Replacements in a helical minibinder against a DUF4920 domain-containing protein

The target is a DUF4920 domain-containing protein, with this sequence: MKKVFLSLLVAGFTLIANAQPPAGDAKPGEWYGEKITTDGAVAINDAVAKLSDGKEKVDGKIKAKITDVCPKKGCWLKLELANGETAMVKMKDYGFFLPVAAIGKTVVIDGEMKMKTTSVAELKHYAEDAKKSKEEIAKITEPKKEIRVEAKGIVIVE

The starting binder was: SEEEEEELEEEYDREMDRQLELYRFRRQEIEQQPAESEEERRRLLQELRQRELQVMWNLWEDFDRRRQQLREERERRRQ

In silico complex, binder last:
């Protein structure tokens, strides 16, 4: 009689087909995530103005320039805003990547844009984690507001 | 379950936010301190950026691995 453990090892050999680095030139028309059209896209600074006017979120298509892409298989990028600031983008479900060649390109993003506020208490906690002095931590008196985007799909337009 | 994946995504989002803020503080520190030259300042900022990217990659890999494990577990239960 042979009671041998045969089939437990196979599950560990699942290949991740999309584990390769992002590739491609990010040419106009290339798209990532859900396939979208560019119709109705609004410049990102106009969408930001809607949030500043008290809207809780802005849904739809925004047009923006990419200033940074994680060079590894990360699922984030940054978009240029008017005042020298940036918006942070995460991909829905973390299910797609953009190549580093997308840096500097103009895109249309279909998704949701929100204002994220980090409280003073959270900022102080992060400063403690970064080993800032008590004097530096005491200078943290205002919450930090940032623009965040969750992208369903992205297409290169320029 | 779908609840477990949502909790994992929230955990990843929180840790991503924490690391972004830690590296923002570290960048500010370099920018606010005197450097021996502008070339030295650029070198320090470049080294910090490379470390930041490695941390972000490690967070992503851990999250993706754990998410795949949850999806495989859910698929086994559906049999």
């Amino acid at each position: 009689m042979k009671k041998v453990f045969l089939s437990l090892l196979v599950a560990g050999f699942t290949l991740i087909a999309n584990a390769q680095p992002p590739a491609g030139d990010a040419k106009p028309g290339e798209w990532y995530g859900e396939k979208i059209t560019t119709d109705g896209a609004v410049a990102i600074n106009d969408a930001v103005a809607k949030l500043s006017d008290g809207k809780e979120k802005v849904d739809g298509k925004i047009k923006a320039k990419i200033t940074d892409v994680c060079p590894k298989k990360g699922c984030w990028l940054k978009l240029e805003l008017a005042n020298g600031e940036t918006a942070m983008v995460k991909m829905k479900d973390y299910g797609f990547f953009l190549p580093v060649a997308a840096i500097g390109k103009t895109v249309v993003i279909d998704g949701e844009m929100k204002m994220k506020t980090t409280s003073v208490a959270e900022l102080k906690h992060y400063a403690e984690d970064a080993k800032k002095s008590k004097e530096e931590i005491a200078k943290i008196t205002e919450p930090k507001k940032e623009i965040r985007v969750e992208a369903k799909g992205i297409v290169i337009v320029e | 379950s779908e609840e477990e994946e949502e909790e994992l995504e929230e955990e990843y989002d929180r840790e991503m936010d924490r690391q972004l803020e830690l590296y923002r503080f570290r960048r500010q520190e370099i920018e606010q301190q005197p450097a021996e030259s502008e070339e030295e300042r650029r070198r320090l900022l470049q080294e910090l950026r490379q470390r930041e990217l490695q941390v972000m990659w490690n967070l992503w890999e851990d999250f993706d691995r754990r998410r795949q494990q949850l999806r495989e577990e859910r698929e086994r239960r559906r049999q």

All structures and outcomes here are computed predictions, untested at the bench.

The first design put phenylalanine in place of the binder's Met16, which grazed the target's Trp76, and glutamate in place of Leu22, which lay against the target's Tyr126, Asp129 and Ala130. Predicted affinity declined, and no reliable complex emerged. Glutamate may have been repelled by Asp129, though the rigid new ring could also have contributed.

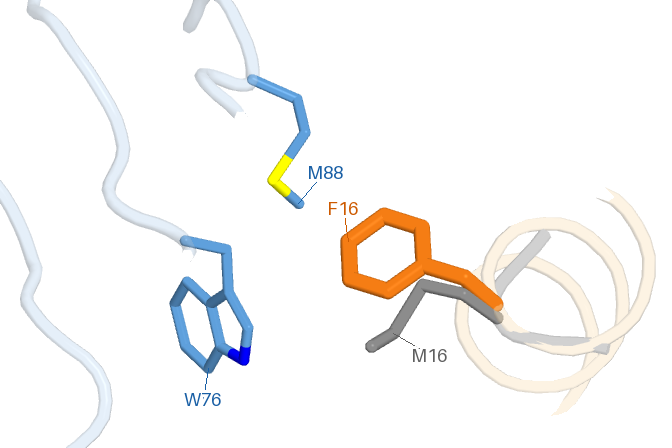
Phenylalanine in place of Met16, overlaid on the parent pose near Trp76 and Met88, with old side chains gray, new ones orange and target residues blue. The close-ups each come from a single predicted structure, whose polar contacts are dashed; the text counts only contacts that most of the models share.

Next came methionine in place of Glu21 and tyrosine in place of Arg67. Glu21 had touched the target's Leu123 and Tyr126 and paired with Lys144, close to the like-charged Glu146, while Arg67 hydrogen-bonded to the target's Asp93 backbone. Against the parent sequence, the pair was predicted to leave binding about the same, and it was not kept. Met21 packed against the target's Thr118, Leu123 and Tyr126, and Tyr67 against its Tyr94, so new packing may have offset the lost polar bonds.

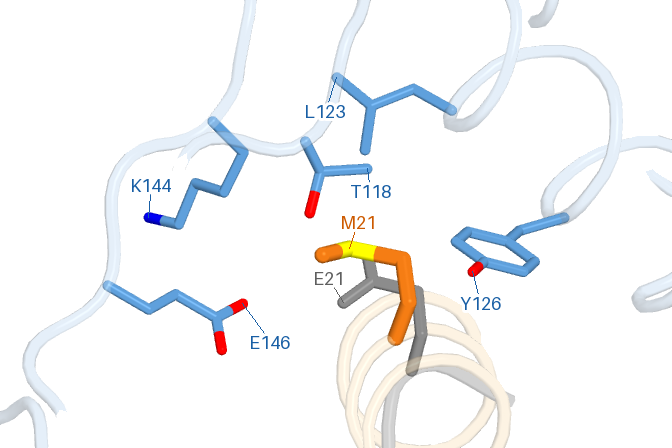
Methionine in place of Glu21, with the target's Thr118, Leu123, Tyr126, Lys144 and Glu146.

The third design had valine in place of Arg18, which lay on the target's Tyr126 and formed a salt bridge with Asp129, and alanine in place of Leu20, which touched the target's Met88. Its modelled grip loosened, with no dependable pose. Both side chains got shorter, probably falling short of their partners.

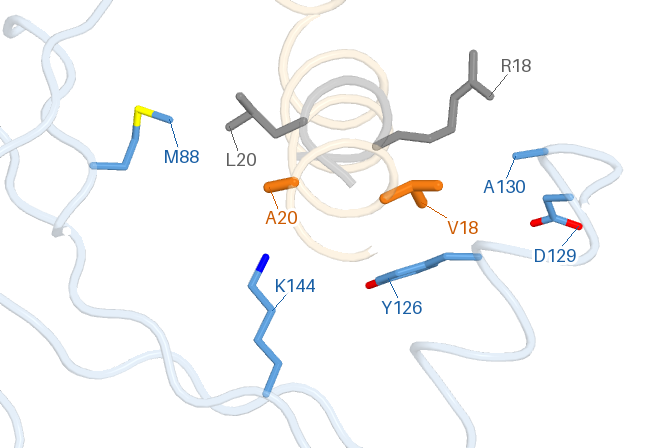
Valine in place of Arg18 and alanine in place of Leu20, near the target's Met88, Tyr126 and Asp129.

Leucine in place of Tyr12 was then combined with methionine in place of Phe63. Both original rings rested on the target's Tyr94. For this variant, predicted affinity fell and the binder could not be placed with confidence. Tyr94 may prefer flat aromatic neighbours, although either loss could have been responsible.

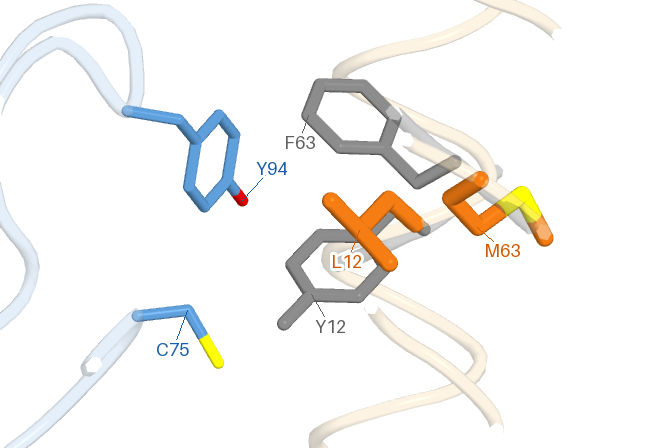
Leucine in place of Tyr12 and methionine in place of Phe63, beside the target's Cys75 and Tyr94.

The fifth design put glutamine in place of Leu22, on the target's Tyr126, Asp129 and Ala130, and leucine in place of Phe25, which touched the target's Tyr126, Ala127 and Lys132. These were predicted to make a poorer binder than the parent sequence, without a trustworthy pose. A more polar residue and a smaller one plausibly thinned the hydrophobic cover on this target helix.

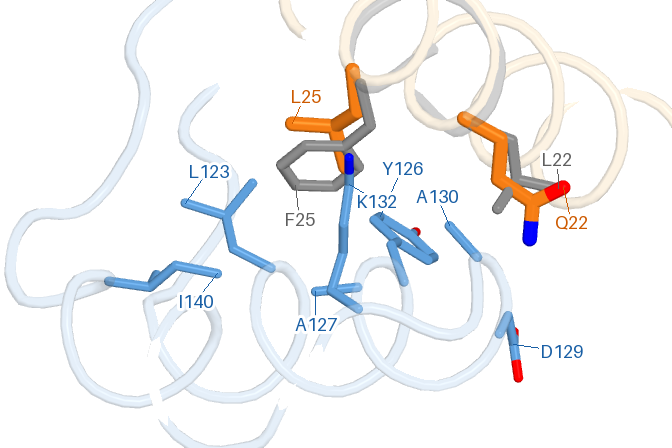
Glutamine in place of Leu22 and leucine in place of Phe25, overlaid on the parent pose by the target's Tyr126, Ala127, Ala130 and Lys132.

Another design used phenylalanine in place of Tyr12, next to the target's Tyr94, and leucine in place of Glu29, which paired with the target's Lys132 but sat near its Glu136. The predicted grip weakened and the docking became uncertain. Losing the hydroxyl might have mattered, as might removing the salt bridge to Lys132 with no substitute.

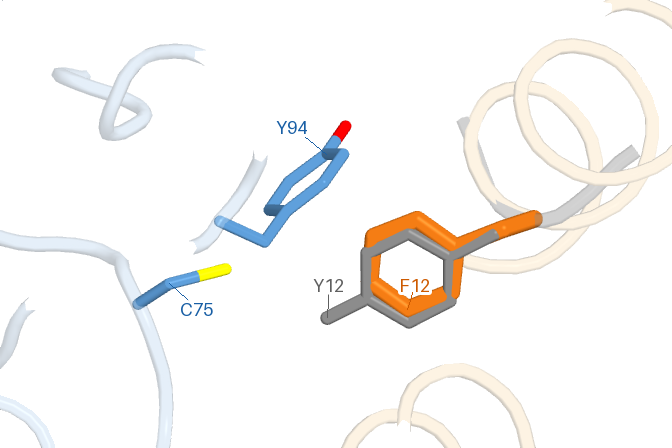
Phenylalanine in place of Tyr12, overlaid on the parent pose near the target's Cys75 and Tyr94.

The seventh design had arginine in place of Phe25, the ring on the target's Tyr126, Ala127 and Lys132, and phenylalanine in place of Trp60, which packed against the target's Lys73, Cys75, Tyr94 and Phe97. Computed affinity declined, with no credible complex. Arginine would bring positive charge toward Lys132, and phenylalanine covers less surface than tryptophan, so both were suspects.

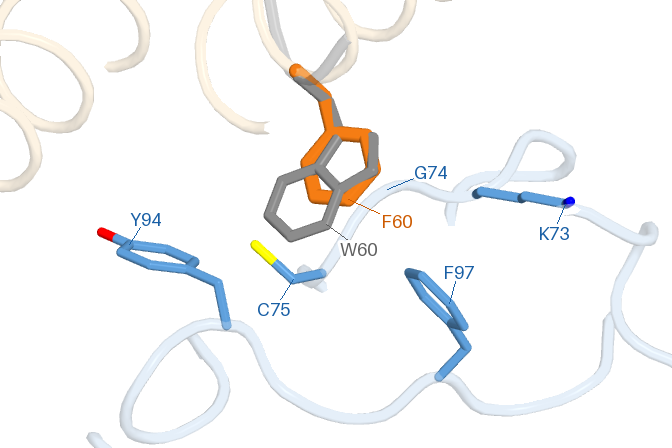
Phenylalanine in place of Trp60, overlaid on the parent pose among the target's Lys73, Cys75, Tyr94 and Phe97.

Proline in place of Leu22 came with glutamine in place of Arg67. The leucine had covered the target's Tyr126, Asp129 and Ala130, and the arginine had reached its Asp93 backbone. Relative to the parent sequence, binding was predicted to be poorer, and no firm pose was found. Proline lacks the backbone hydrogen a helix needs, making distortion of the binder's first helix a likely cause.

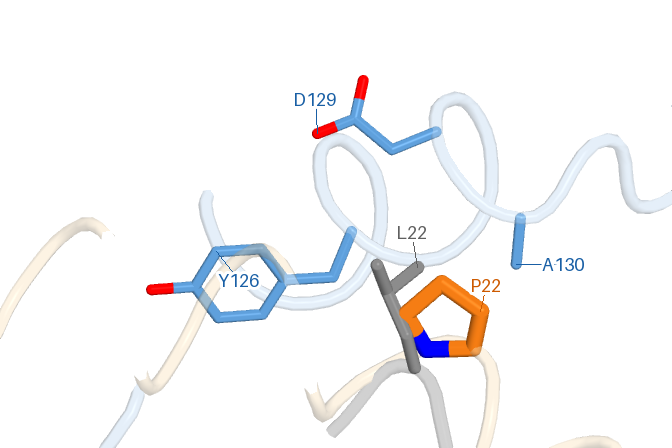
Proline in place of Leu22, overlaid on the parent pose facing the target's Tyr126, Asp129 and Ala130.

The ninth design put lysine in place of Arg24, which leaned on the target's Lys144 despite their like charges, and proline in place of Glu29, the partner of the target's Lys132. Its modelled hold slackened, leaving the placement unresolved. Lysine preserved the charge, so I would sooner suspect proline, which removed a salt bridge and could bend the helix.

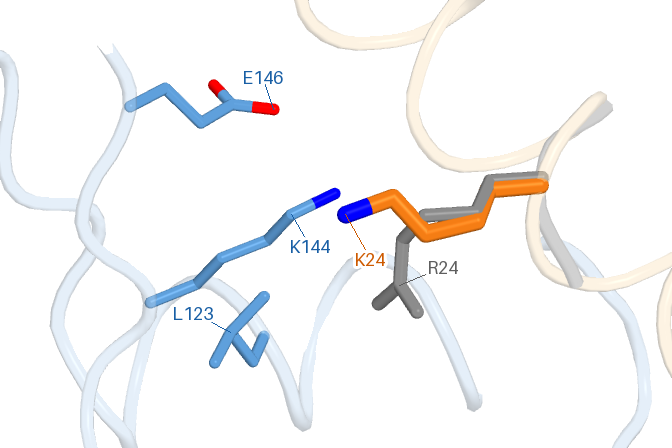
Lysine in place of Arg24, overlaid on the parent pose near the target's Leu123, Lys144 and Glu146.

Then came arginine in place of Glu21, which paired with the target's Lys144, and methionine in place of Phe25, on the target's Tyr126, Ala127 and Lys132. Predicted affinity dropped, and there was no reliable pose. Reversing the charge beside Lys144 and giving up the ring could each have hurt.

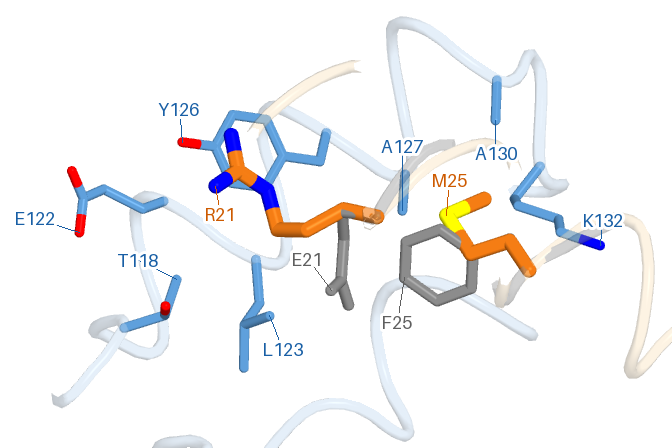
Arginine in place of Glu21 and methionine in place of Phe25, overlaid on the parent pose along the target's Leu123, Tyr126, Ala127 and Lys132.

The eleventh design paired histidine in place of Glu21, at the target's Leu123, Tyr126 and Lys144, with phenylalanine in place of Trp60, at its Lys73, Cys75, Tyr94 and Phe97. It was predicted to bind less well than the parent sequence and lacked a convincing pose. Since methionine had been tolerated at 21, the smaller ring at 60 seemed the likelier culprit, though histidine was not cleared.

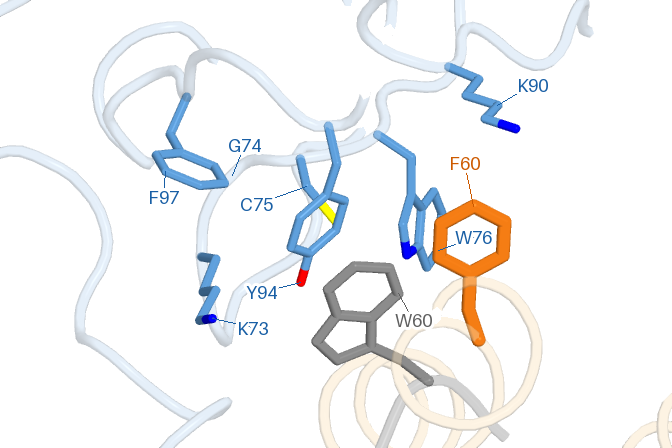
Phenylalanine in place of Trp60, with the target's Lys73, Cys75, Tyr94 and Phe97.

The next design had glutamate in place of Gln28, which made no lasting target contact, and isoleucine in place of Glu29, which lay between the target's Lys132 and Glu136. The predicted grip tightened greatly, and this became the parent sequence. Glu28 took over the salt bridge to Lys132, while Ile29 packed against that same lysine. The binder's Arg26 also reached the target's Ala130, although some packing by Glu21, Leu53 and Trp60 was lost. Moving the acid probably preserved the charge pair while easing repulsion from Glu136. The earlier leucine and proline at 29 had no such compensating acid, but neither new replacement was tested alone.

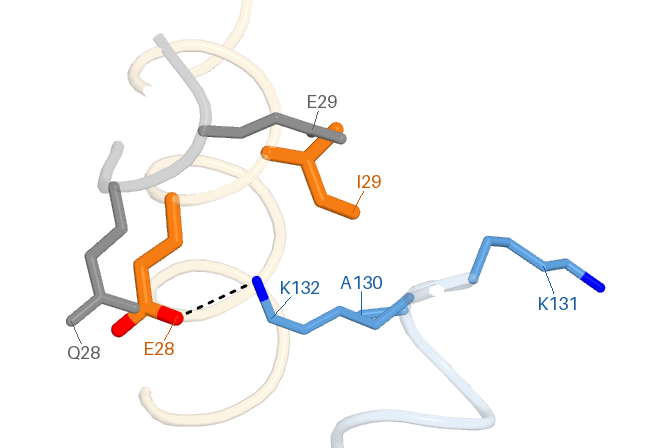
Glutamate in place of Gln28 and isoleucine in place of Glu29, by the target's Ala130, Lys131 and Lys132.

On this background, isoleucine in place of Leu22, on the target's Tyr126, Asp129 and Ala130, was tried with phenylalanine in place of Trp60, then touching the target's Lys73, Gly74, Tyr94 and Phe97. Predicted affinity fell sharply, with no dependable complex. Isoleucine kept the size and hydrophobicity of leucine, so suspicion again fell on the lost tryptophan.

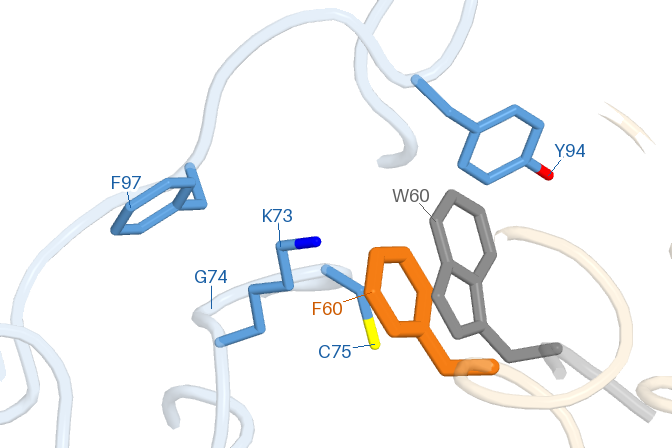
Phenylalanine in place of Trp60, near the target's Lys73, Gly74, Tyr94 and Phe97.

The fourteenth design put lysine in place of Arg49, by now only brushing the target's Asp68 and Trp76, and glutamine in place of Glu61, which had no steady partner on the target. The pair was predicted to make a better binder than the parent sequence and was carried forward. Neither new residue held a target contact, and the binder's Leu22 slipped off the target's Tyr126, so the contacts did not explain the gain.

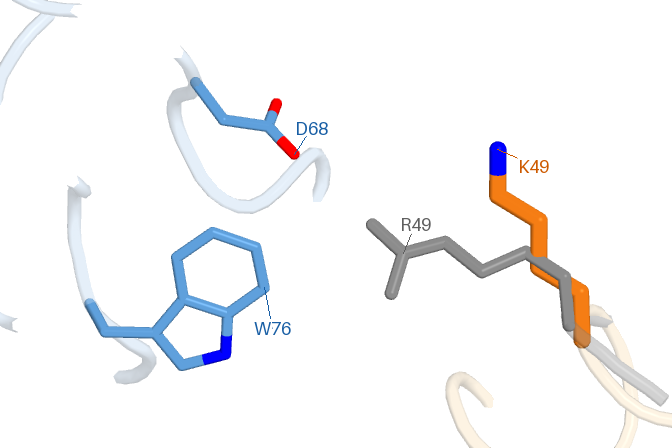
Lysine in place of Arg49, with the target's Asp68 and Trp76.

Isoleucine in place of Leu22, now touching the target's Asp129 and Ala130, was then combined with lysine in place of Arg26, also on Ala130. The modelled grip tightened, and both replacements joined the parent sequence. Ile22 regained the target's Tyr126 while keeping the other contacts, and Lys26 stayed on Ala130. The branched side chain may have fitted this surface better, though the credit was shared. Its acceptance here also pointed to position 60 as the trouble in the thirteenth design.

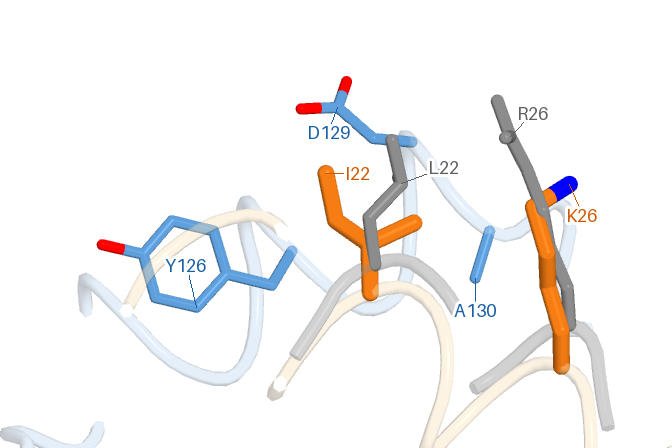
Isoleucine in place of Leu22 and lysine in place of Arg26, against the target's Tyr126, Asp129 and Ala130.

The sixteenth design had isoleucine in place of Glu21, which touched the target's Tyr126 and paired with Lys144, and valine in place of Leu53, on the target's Pro71. Predicted affinity held about steady, and the parent sequence stayed. Ile21 packed on the target's Thr118, Leu123 and Tyr126, Val53 on its Pro71 and Lys72, and the binder's Lys49 found the target's Asp68. As with methionine, packing at 21 seemed to trade evenly with the salt bridge.

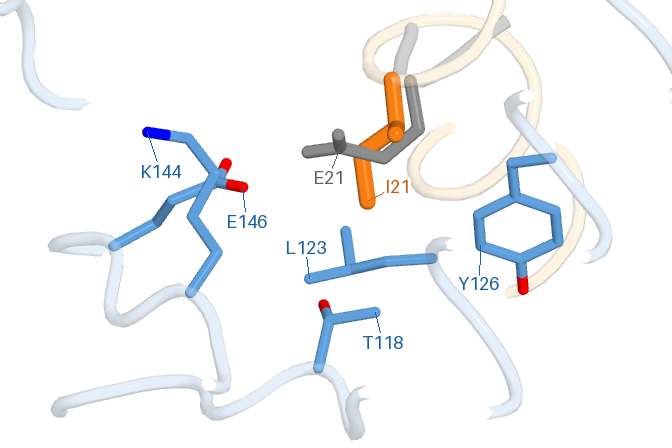
Isoleucine in place of Glu21, among the target's Thr118, Leu123, Tyr126, Lys144 and Glu146.

Leucine in place of Lys26, on the target's Ala130, came next, with lysine in place of Met56, which packed against the target's Trp76. Against the parent sequence, these were predicted to give a much poorer binder. Leu26 still touched Ala130, but Lys56 made no stable target contact. Swapping a hydrophobic neighbour of Trp76 for a charge was the more likely cause.

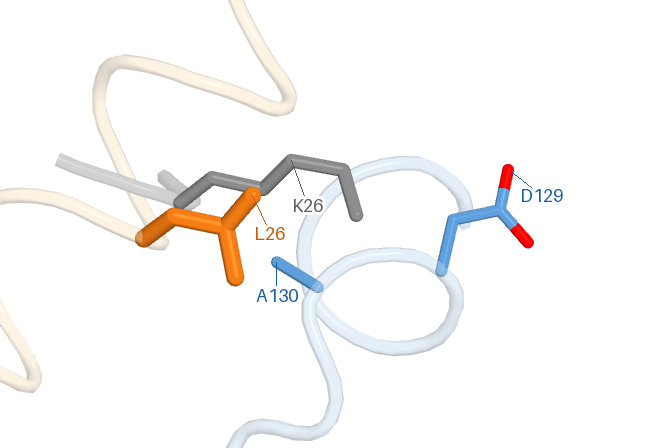
Leucine in place of Lys26, beside the target's Asp129 and Ala130.

The eighteenth design used glutamate in place of Asp13, which paired with the target's Lys90 and hydrogen-bonded to Tyr94, and leucine in place of Met56, on the target's Trp76. The predicted grip neither tightened nor loosened appreciably, and the design was not adopted. Glu13 kept both bonds and added packing on Lys90, while Leu56 only grazed Trp76. Preserving each side chain's chemistry apparently sufficed.

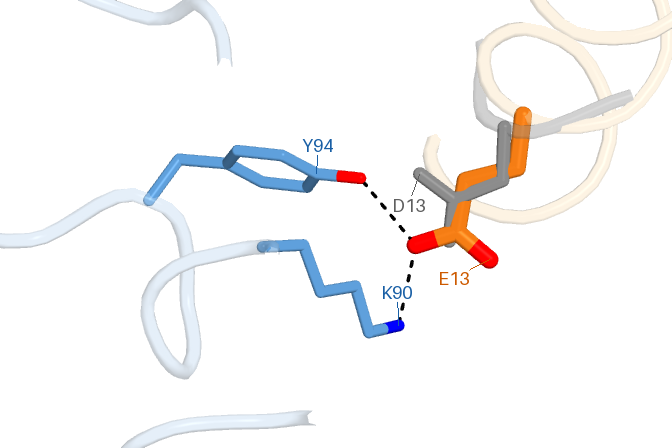
Glutamate in place of Asp13, with the target's Lys90 and Tyr94.

Phenylalanine in place of Trp60, again on the target's Lys73, Cys75, Tyr94 and Phe97, was also paired with glutamine in place of Arg78, which had no regular target contact. Predicted affinity declined steeply, and no reliable pose remained. With the accompanying replacement off the interface, this was the clearest sign that position 60 needed the larger indole ring.

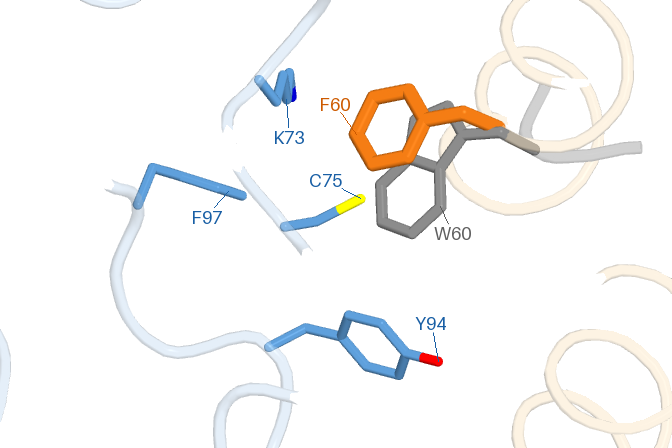
Phenylalanine in place of Trp60, facing the target's Lys73, Cys75, Tyr94 and Phe97.

The best design overall was the fifteenth, carrying Ile22, Lys26, Glu28, Ile29, Lys49 and Gln61. It was predicted to bind far better than the starting binder, with a confidently modelled interface. Its sequence was: SEEEEEELEEEYDREMDRQLEIYRFKREIIEQQPAESEEERRRLLQELKQRELQVMWNLWQDFDRRRQQLREERERRRQ

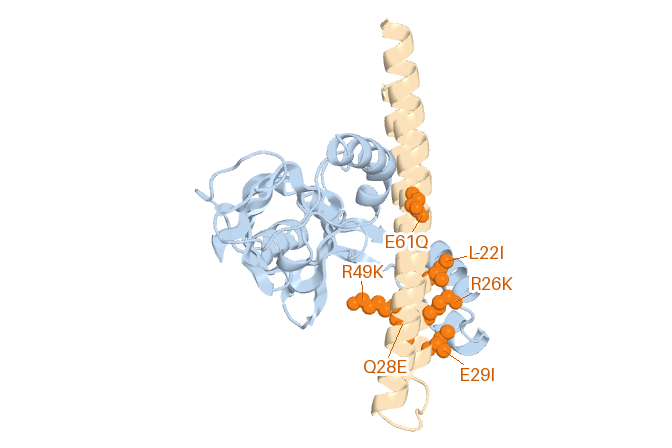
The whole final complex, with the target pale blue, the binder pale orange and side chains that differ from the start as orange spheres.

For this target, the predictions favor tryptophan at binder position 60, against the target's Lys73, Cys75, Tyr94 and Phe97, with aromatic rings at 12 and 63 also on Tyr94. They favor phenylalanine at 25 and isoleucine or leucine at 22 along the target's Tyr126 to Ala130, and methionine or leucine at 56 near its Trp76. The largest predicted gain came from an acid at 28 together with isoleucine at 29, both engaging the target's Lys132.

The modelled interface also kept an acid at 13 for the target's Lys90, Asp17 for its Arg148, Arg18 for its Asp129 and Leu20 on its Met88, while position 21 accepted glutamate, methionine or isoleucine. The predictions argue against shrinking Trp60, replacing Phe25, putting polar residues at 22 or lysine at 56, leaving the target's Lys132 without an acid, and placing proline in the first helix. Because replacements always came in pairs, these preferences remain inferences, best supported for Trp60.